# Side-chain replacements in a nanobody against a plasmid antidote protein

The target is a plasmid maintenance system antidote protein. The site considered here is largely helical, with neighbouring loops, and mixes hydrophobic side chains with acidic ones.

Target sequence: MSTSPTTTPDWERSRTSNREPDRSRGNEAERRPGEYLSTPGEILKEEFLEPLHISNYRLAKAIGVSETAVGEIVNGKRRISVAMAHRLGRALGTTPEFWMNLQRDWDVFTFDAATIGDITPLVNP

Starting nanobody: QLQLVESGGGLVQAGGSMRLSCAASRNIDLNNVGWHRQAPGKQRELVAKIIDDEEVYADSVKGRFTISRDNTKNTVYLQMNSLKVEDTAVYYCAALNYETARRYWGQGTQVTVSS

In silico complex, binder last:
């Protein structure tokens, strides 16, 4: 489950073409994996913590943050900051950019562009 | 564009063995790769995963299934032994690419275990 921000500025779609490959009919059980964008927290939980049997508490202790901060990230209620991306990278063997790219893709994808009013382009294609 | 292609599925009798393969369409690090499965009406579950050099397995398959990789062929394998009817599912290969920060899934291969 993820939480979408609704108060951020609205701009056009920003997801790359690798996002919606198949529109299967029926309920969620019939859709192919990968048809939905994952929160950074879902990636953290599903690809690292659960397989390695690392609890939120153990991760929080390892990276020097509160268990609440880890839990909120996992549940999609807290964004990954640059500082957190560095902490996670050191603990899990990734770059900080890995976490920031996940967060960027999620933020761009979930931004409600309809909240931005009309803007006249300053540049001509 | 990275694609994962599963093969090796099919029909097998209980107690039998089967090997699934997952080939990546281009050279990637196989440091975070795995197999998931989904039986009809059930949620997708992790079966086996390699995270760097660590192999992890679901309790239901431990001792019966073995994940491995061949980095020279960009291929991940799942050897399934002592198959049970409850192993019947669509099996999906997944890879997490650290450079692109994307999770890629194969389209799945059906494994059916008959009694």
């Amino acid at each position: 489950m993820s939480t979408s921000p609704t108060t951020t500025p609205d701009w056009e779609r920003s997801r790359t073409s690798n996002r919606e490959p198949d529109r299967s009919r029926g309920n969620e059980a019939e859709r192919r994996p990968g048809e939905y964008l994952s929160t950074p927290g879902e990636i953290l939980k599903e690809e690292f913590l659960e397989p390695l049997h690392i609890s939120n508490y153990r991760l929080a202790k390892a990276i020097g943050v509160s268990e609440t901060a880890v839990g909120e990230i996992v549940n999609g209620k807290r964004r990954i900051s640059v500082a957190m991306a560095h902490r996670l990278g050191r603990a899990l063997g990734t770059t900080p950019e890995f976490w920031m790219n996940l967060q960027r893709d999620w933020d761009v994808f979930t931004f409600d562009a309809a909240t931005i009013g009309d803007i006249t382009p300053l540049v001509n294609p | 564009q990275l694609q994962l292609v599963e093969s090796g599925g099919g029909l097998v009798q209980a107690g039998g063995s089967m090997r699934l393969s997952c080939a990546a369409s281009r050279n990637i690090d196989l440091n975070n790769v795995g197999w998931h499965r989904q039986a009809p009406g059930k949620q997708r579950e992790l079966v086996a995963k390699i995270i760097d050099d660590e192999e992890v397995y679901a309790d239901s398959v431990k001792g019966r299934f073995t994940i491995s990789r061949d980095n020279t062929k960009n291929t991940v394998y799942l050897q399934m032994n002592s198959l049970k009817v409850e192993d019947t599912a669509v099996y999906y290969c997944a890879a997490l690419n650290y450079e692109t920060a994307r999770r890629y899934w194969g389209q799945g291969t059906q494994v059916t275990v008959s009694s």

Residues are numbered sequentially along each chain, not by an antibody scheme. Every structure and binding outcome below was computed rather than measured.

In the starting model, the binder's CDR2 met target Glu47, Pro51 and Leu52, while its CDR3 lay across a surface that included target Ile43, Phe48 and Phe98. Each mutant was built on the running best and compared with it, beginning with this design.

## I51Y/R102Y

Given I51Y/R102Y, the model expected greatly diminished binding. Binder Ile51 in CDR2 had rested against target Pro51 and Leu52, while CDR3 Arg102 had grazed target Asp105. The mutant had no reliable pose. Tyrosine may have been too bulky at binder position 51, but either replacement could have been responsible.

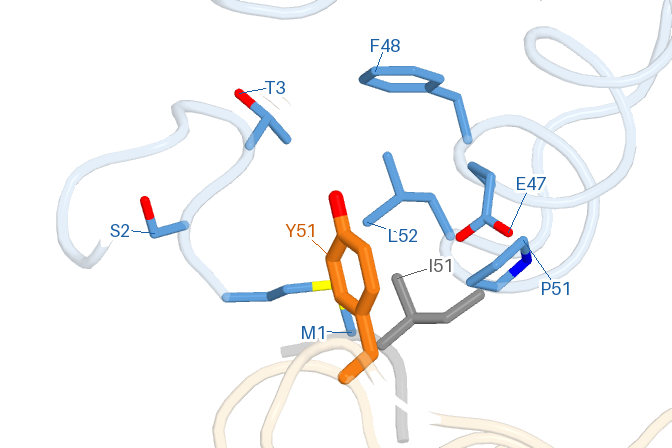
I51Y near target Glu47, Phe48, Pro51 and Leu52, with the old side chain in gray, the new one in orange and target residues in blue. Here and below, any dashes link polar atoms that lie close in one sampled model; the discussion ignores those that don't recur across predictions.

## N32L/R102H

The model said N32L/R102H severely weakened the interface. Both original residues had made only glancing contacts, CDR1 Asn32 with target Glu47 and Phe48, and binder Arg102 with target Asp105. The mutant could not be placed with confidence, and such light contacts did little to explain so large a loss.

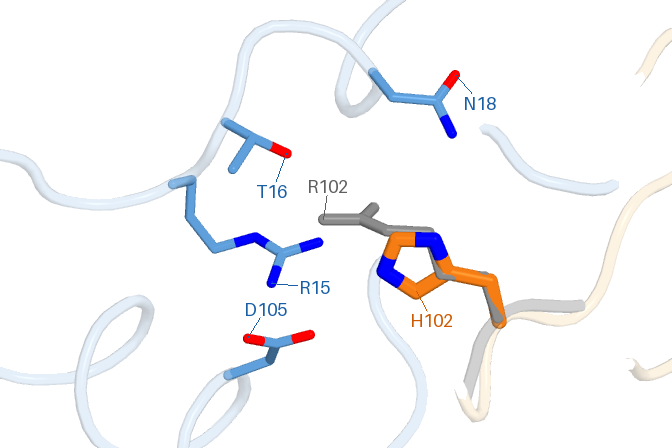
R102H laid onto the earlier design's pose, near target Arg15, Thr16, Asn18 and Asp105.

## Y98S/R102L

Introducing Y98S/R102L into CDR3 sharply lowered predicted affinity. Binder Tyr98 had leaned on target Phe48 and Thr94, a surface that serine is probably too small to cover. Leucine at binder position 102 also removed a positive charge near target Asp105. No dependable pose emerged, and the two effects could not be separated.

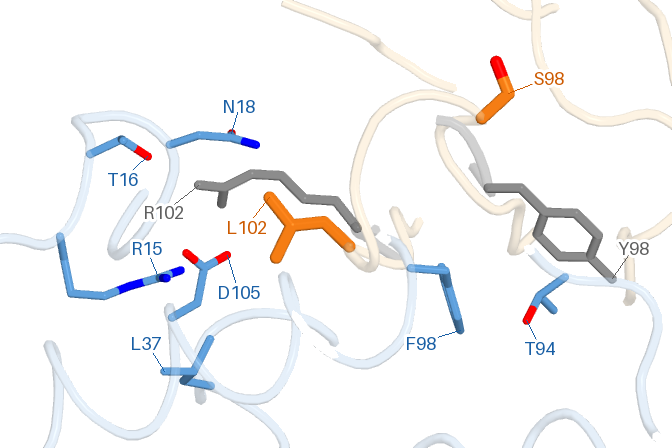
Y98S/R102L laid onto the earlier design's pose, with target Leu37, Thr94, Phe98 and Asp105.

## N32I/D52N

With the running best as the baseline, N32I/D52N raised computed affinity. In CDR1, Ile32 settled against target Phe48, which asparagine had only brushed. In CDR2, Asp52 had lacked a steady partner, whereas Asn52 came within touching distance of target Leu92 and Gly93. Target Phe48 also gained a contact with binder Ile51 and lost one with binder Leu96.

A branched hydrophobic side chain suits an aromatic ring, and a neutral amide may sit more comfortably than a carboxylate near backbone carbonyls. Either could have helped, and the pair was carried forward as the running best.

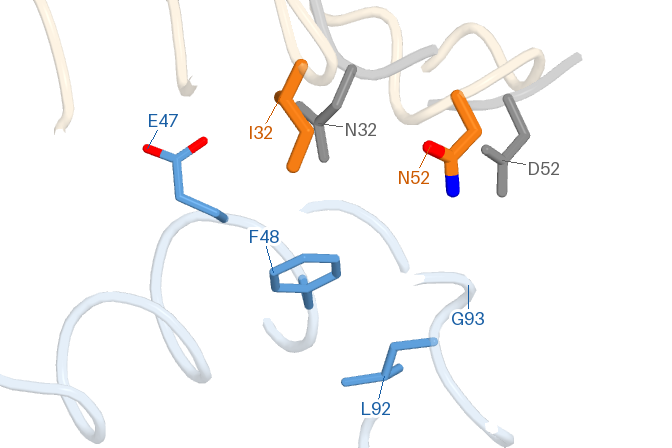
N32I/D52N with target Glu47, Phe48, Leu92 and Gly93.

## L96F

Bearing L96F, the binder was predicted to bind far less strongly. Its CDR3 Leu96 had sat against target Glu47 and Phe98, and with phenylalanine there the model found no convincing arrangement. Both side chains are hydrophobic, so the likely problem was the size and rigidity of the ring.

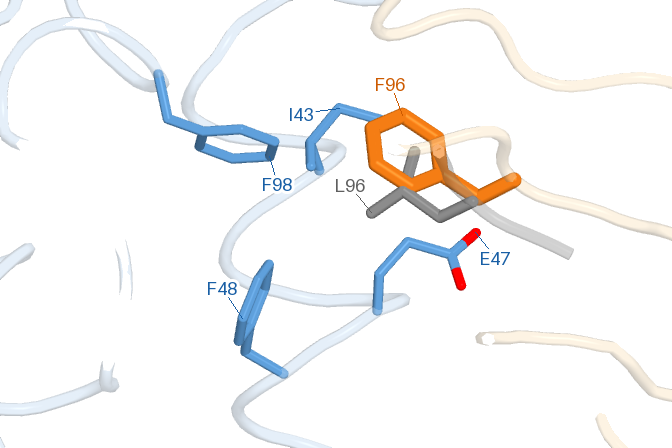
L96F among target Ile43, Glu47, Phe48 and Phe98.

## E55I

With E55I, the modelled binder gripped the target better. Neither glutamate nor isoleucine at this CDR2 position made steady contact with the target, but the pose shifted, bringing binder Tyr92 and Trp105 against target Pro33. Shedding a negative charge may have helped against an acidic site, although no direct contact explained the gain. E55I joined the running best.

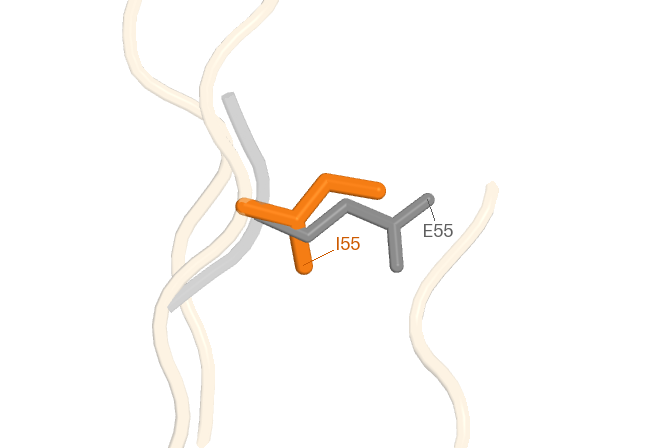
E55I with the old binder laid onto the new pose and no target residue close enough to draw.

## V56N/N97Y

Given V56N/N97Y, the model expected much poorer binding. CDR2 Val56 had lain against target Pro51, and CDR3 Asn97 had skimmed target Phe98. The mutant's placement was uncertain. A polar amide may be a poor partner for proline's hydrocarbon ring, or the new tyrosine may have crowded CDR3.

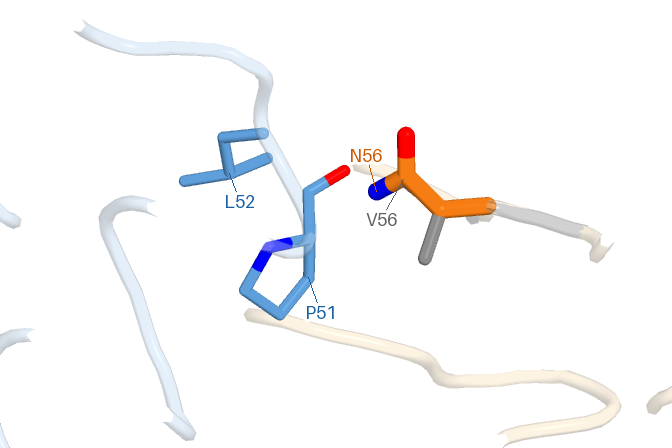
V56N laid onto the earlier design's pose, beside target Pro51 and Leu52.

## K49I/R103Y

According to the model, K49I/R103Y greatly weakened the interface. CDR2 Lys49 had formed a salt bridge with target Glu47 and touched target Pro51. CDR3 Arg103 had formed salt bridges with target Glu46 and Glu47, plus a hydrogen bond to target Ser38. No trustworthy pose remained, plausibly because neither new side chain could balance those acidic residues.

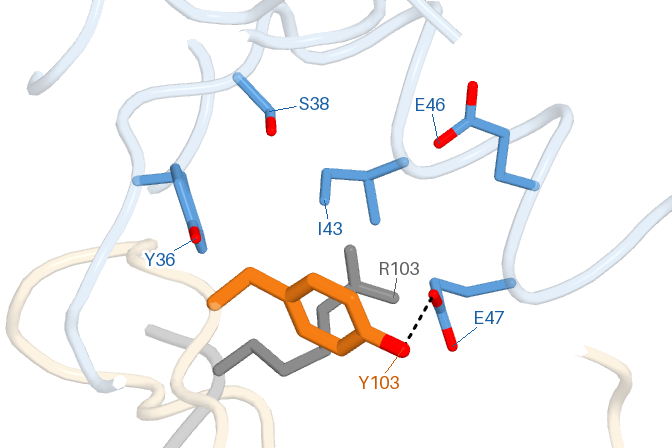
R103Y with target Tyr36, Ser38, Ile43, Glu46 and Glu47.

## L96P

Introducing L96P lowered predicted affinity by a wide margin. Binder Leu96 had been in contact with target Glu47 and Phe98, but the proline mutant had no clear docking position. Proline has a shorter reach and constrains the backbone, so it may have both lost packing and distorted the base of CDR3.

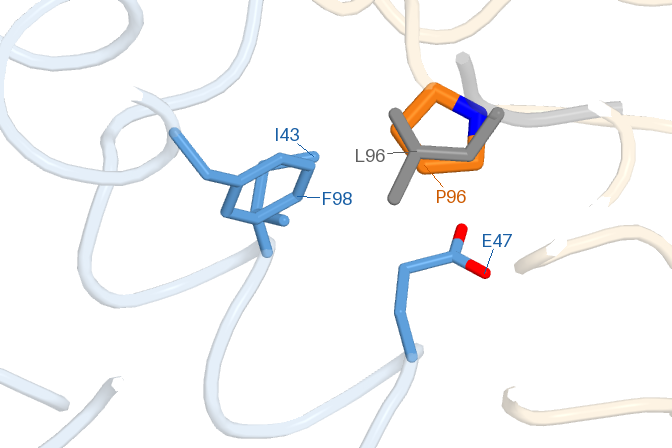
L96P beside target Ile43, Glu47 and Phe98.

## L96F/T100S

Relative to the running best, L96F/T100S cut computed affinity steeply. Besides disturbing binder Leu96 at target Glu47 and Phe98, it trimmed CDR3 Thr100, which had just reached target Asp105. The model could not settle on a pose. Phenylalanine was the likelier cause, since L96F alone had already fared badly.

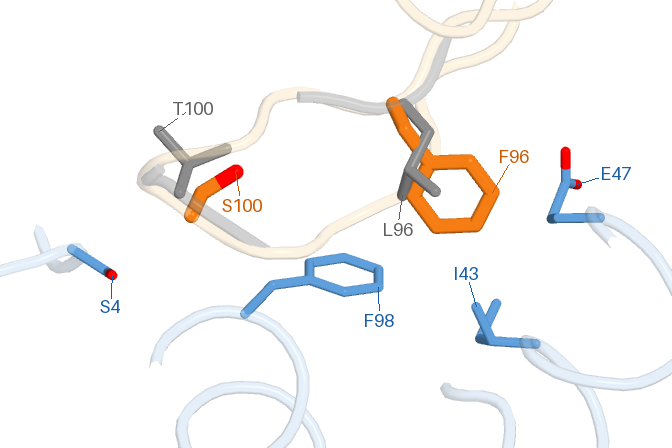
L96F/T100S laid onto the earlier design's pose, with target Ile43, Glu47 and Phe98.

## E54F/R102Y

Bearing E54F/R102Y, the binder was expected to bind much less strongly. In CDR2, Phe54 pressed against target Leu52, which glutamate had hardly touched. However, binder Arg102 had by now formed a salt bridge with target Asp105, and tyrosine kept only a faint contact there.

The pose shifted, separating binder Tyr92 from target Pro33 and binder Ala101 from target Asn101, and breaking the hydrogen bond from binder Arg103 to target Ser38. The added hydrophobic contact apparently could not make up for these losses.

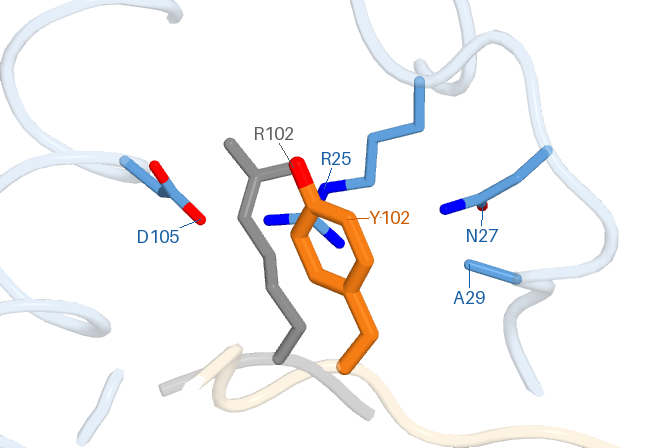
R102Y near target Arg25, Asn27, Ala29 and Asp105.

## V56M/R103M

With V56M/R103M, the predicted grip was far worse. Binder Val56 had met target Pro51, while binder Arg103 had engaged target Ser38, Glu46 and Glu47. The mutant gave no credible pose. Methionine offers much of arginine's length but cannot form salt bridges, a plausible cause, though the longer side chain at binder position 56 may also have hurt.

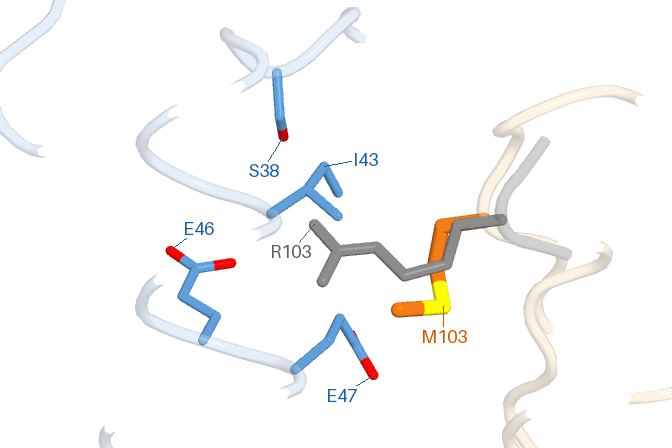
R103M laid onto the earlier design's pose, with target Ser38, Ile43, Glu46 and Glu47.

## L96M/E99D

Given L96M/E99D, the model expected improved binding. Binder Met96 kept leucine's contact with target Phe98 and traded target Glu47 for the hydrophobic Ile43. Further along CDR3, Asp99 made a backbone hydrogen bond with target Asn101, which glutamate had merely grazed. The pose moved, and binder Tyr92 and Trp105 left target Pro33.

Flexible methionine may fit where rigid phenylalanine and proline did not, but the gain belonged to the pair. Both replacements entered the running best.

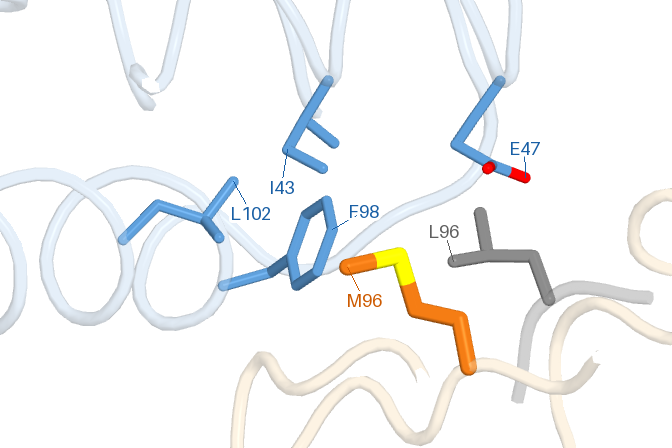
L96M among target Ile43, Glu47, Phe98 and Leu102.

## M96L/T100S

The model said M96L/T100S left the interface about as strong as before. The restored binder Leu96 contacted target Glu47 instead of Ile43 and kept target Phe98. Binder Ser100, like threonine, only brushed target Asp105. The pose shifted, and binder Asp99 lost its backbone hydrogen bond with target Asn101, which suggested that neither this bond nor methionine was essential. The running best stayed unchanged.

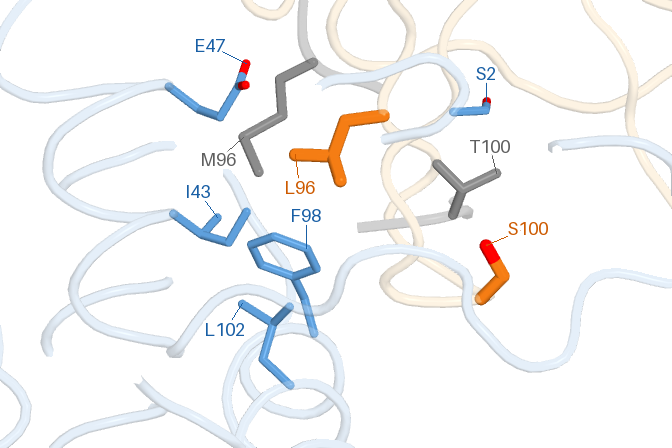
M96L/T100S with target Ile43, Glu47, Phe98 and Leu102.

## V56F/Y104N

Introducing V56F/Y104N greatly reduced predicted affinity. Binder Phe56 lay against target Leu52, whereas valine had met target Pro51. In the shifted pose, binder Asn52 lost a hydrogen bond it had been making to the backbone of target Leu92. The larger ring may have displaced CDR2. Position 104 in CDR3 had no steady target contact before or after, though an effect on loop shape remained possible.

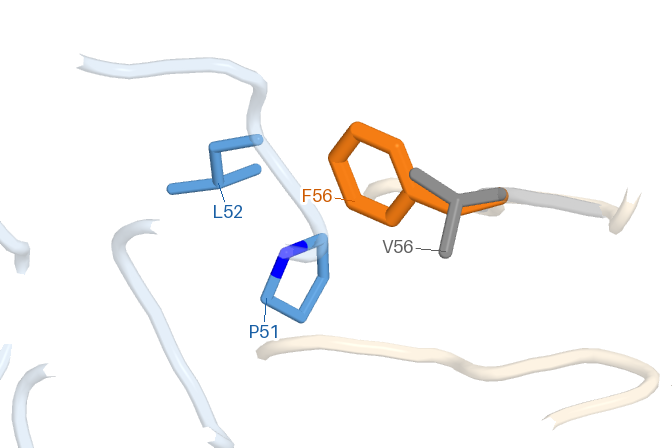
V56F beside target Pro51 and Leu52, with the old binder laid onto the new pose.

## Y98H

Against the running best, Y98H lowered computed affinity drastically. Binder Tyr98 had spanned target Phe48, Thr94 and Phe98. Histidine kept target Thr94 and gained a hydrogen bond to the backbone of target Gly93, but lost both aromatic partners. As the pose moved, binder Lys49 gained packing against target Glu47, and binder Asn52 lost its bond to target Leu92. This lone replacement suggested that tyrosine's broad ring was worth more than a new polar contact.

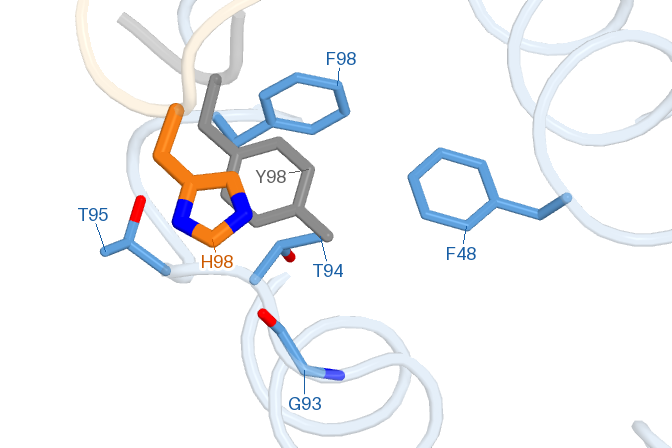
Y98H with target Phe48, Gly93, Thr94, Thr95 and Phe98.

## M96L/Y98E

Bearing M96L/Y98E, the binder was predicted to bind less strongly. Binder Glu98 retained target Phe98 but lost target Phe48 and Thr94, consistent with a carboxylate being poorly suited to this patch. Binder Leu96 gave up target Ile43 and touched target Glu47, Phe48 and Phe98.

In the shifted pose, binder Lys49 gained packing against target Glu47 and a hydrogen bond to its backbone, while binder Arg103 reached target Ile43. These gains may explain why the loss was milder than with Y98H.

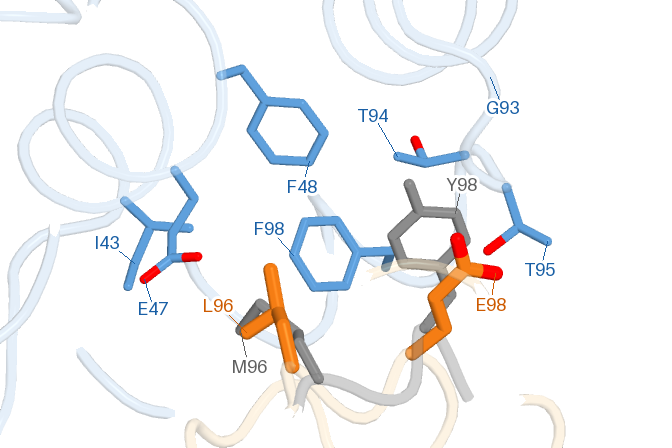
M96L/Y98E with the old binder laid onto the new pose, near target Ile43, Glu47, Phe48, Thr94 and Phe98.

## The overall best design

The top-ranked design carried N32I/D52N/E55I/L96M/E99D. Its predicted binding was far better than that of the start, and its interface was modelled with moderate confidence.

Final sequence: QLQLVESGGGLVQAGGSMRLSCAASRNIDLNIVGWHRQAPGKQRELVAKIINDEIVYADSVKGRFTISRDNTKNTVYLQMNSLKVEDTAVYYCAAMNYDTARRYWGQGTQVTVSS

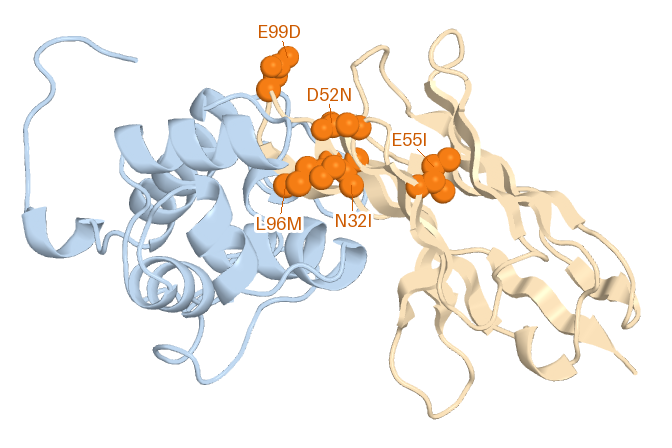
The whole final complex, with the target in pale blue, the binder in pale orange and the side chains that differ from the start as orange spheres.

## What this target wants from a binder

The predictions favored hydrophobic cover for target Ile43, Phe48 and Phe98, supplied by binder Ile32, Met96, Tyr98 and Ala101. The clearest evidence supported tyrosine at binder position 98 and methionine or leucine at 96. Beside this patch, target Pro51 and Leu52 were met by aliphatic binder residues: Leu46, Ile51 and Val56.

They also favored positive charge opposite the acidic residues, with binder Lys49 at target Glu47, binder Arg103 at target Glu46 and Glu47, and binder Arg102 at target Asp105. In CDR2, the better designs exchanged acids for neutral residues: Asn52, which hydrogen-bonded to the backbone of target Leu92 and Gly93, and Ile55, whose benefit appeared indirect.

The predictions argued against phenylalanine or proline at binder position 96, and against smaller polar or charged residues at 98. On the weaker evidence of paired replacements, they also discouraged removing those positive charges, enlarging binder Ile51, or making binder Val56 bulkier or polar.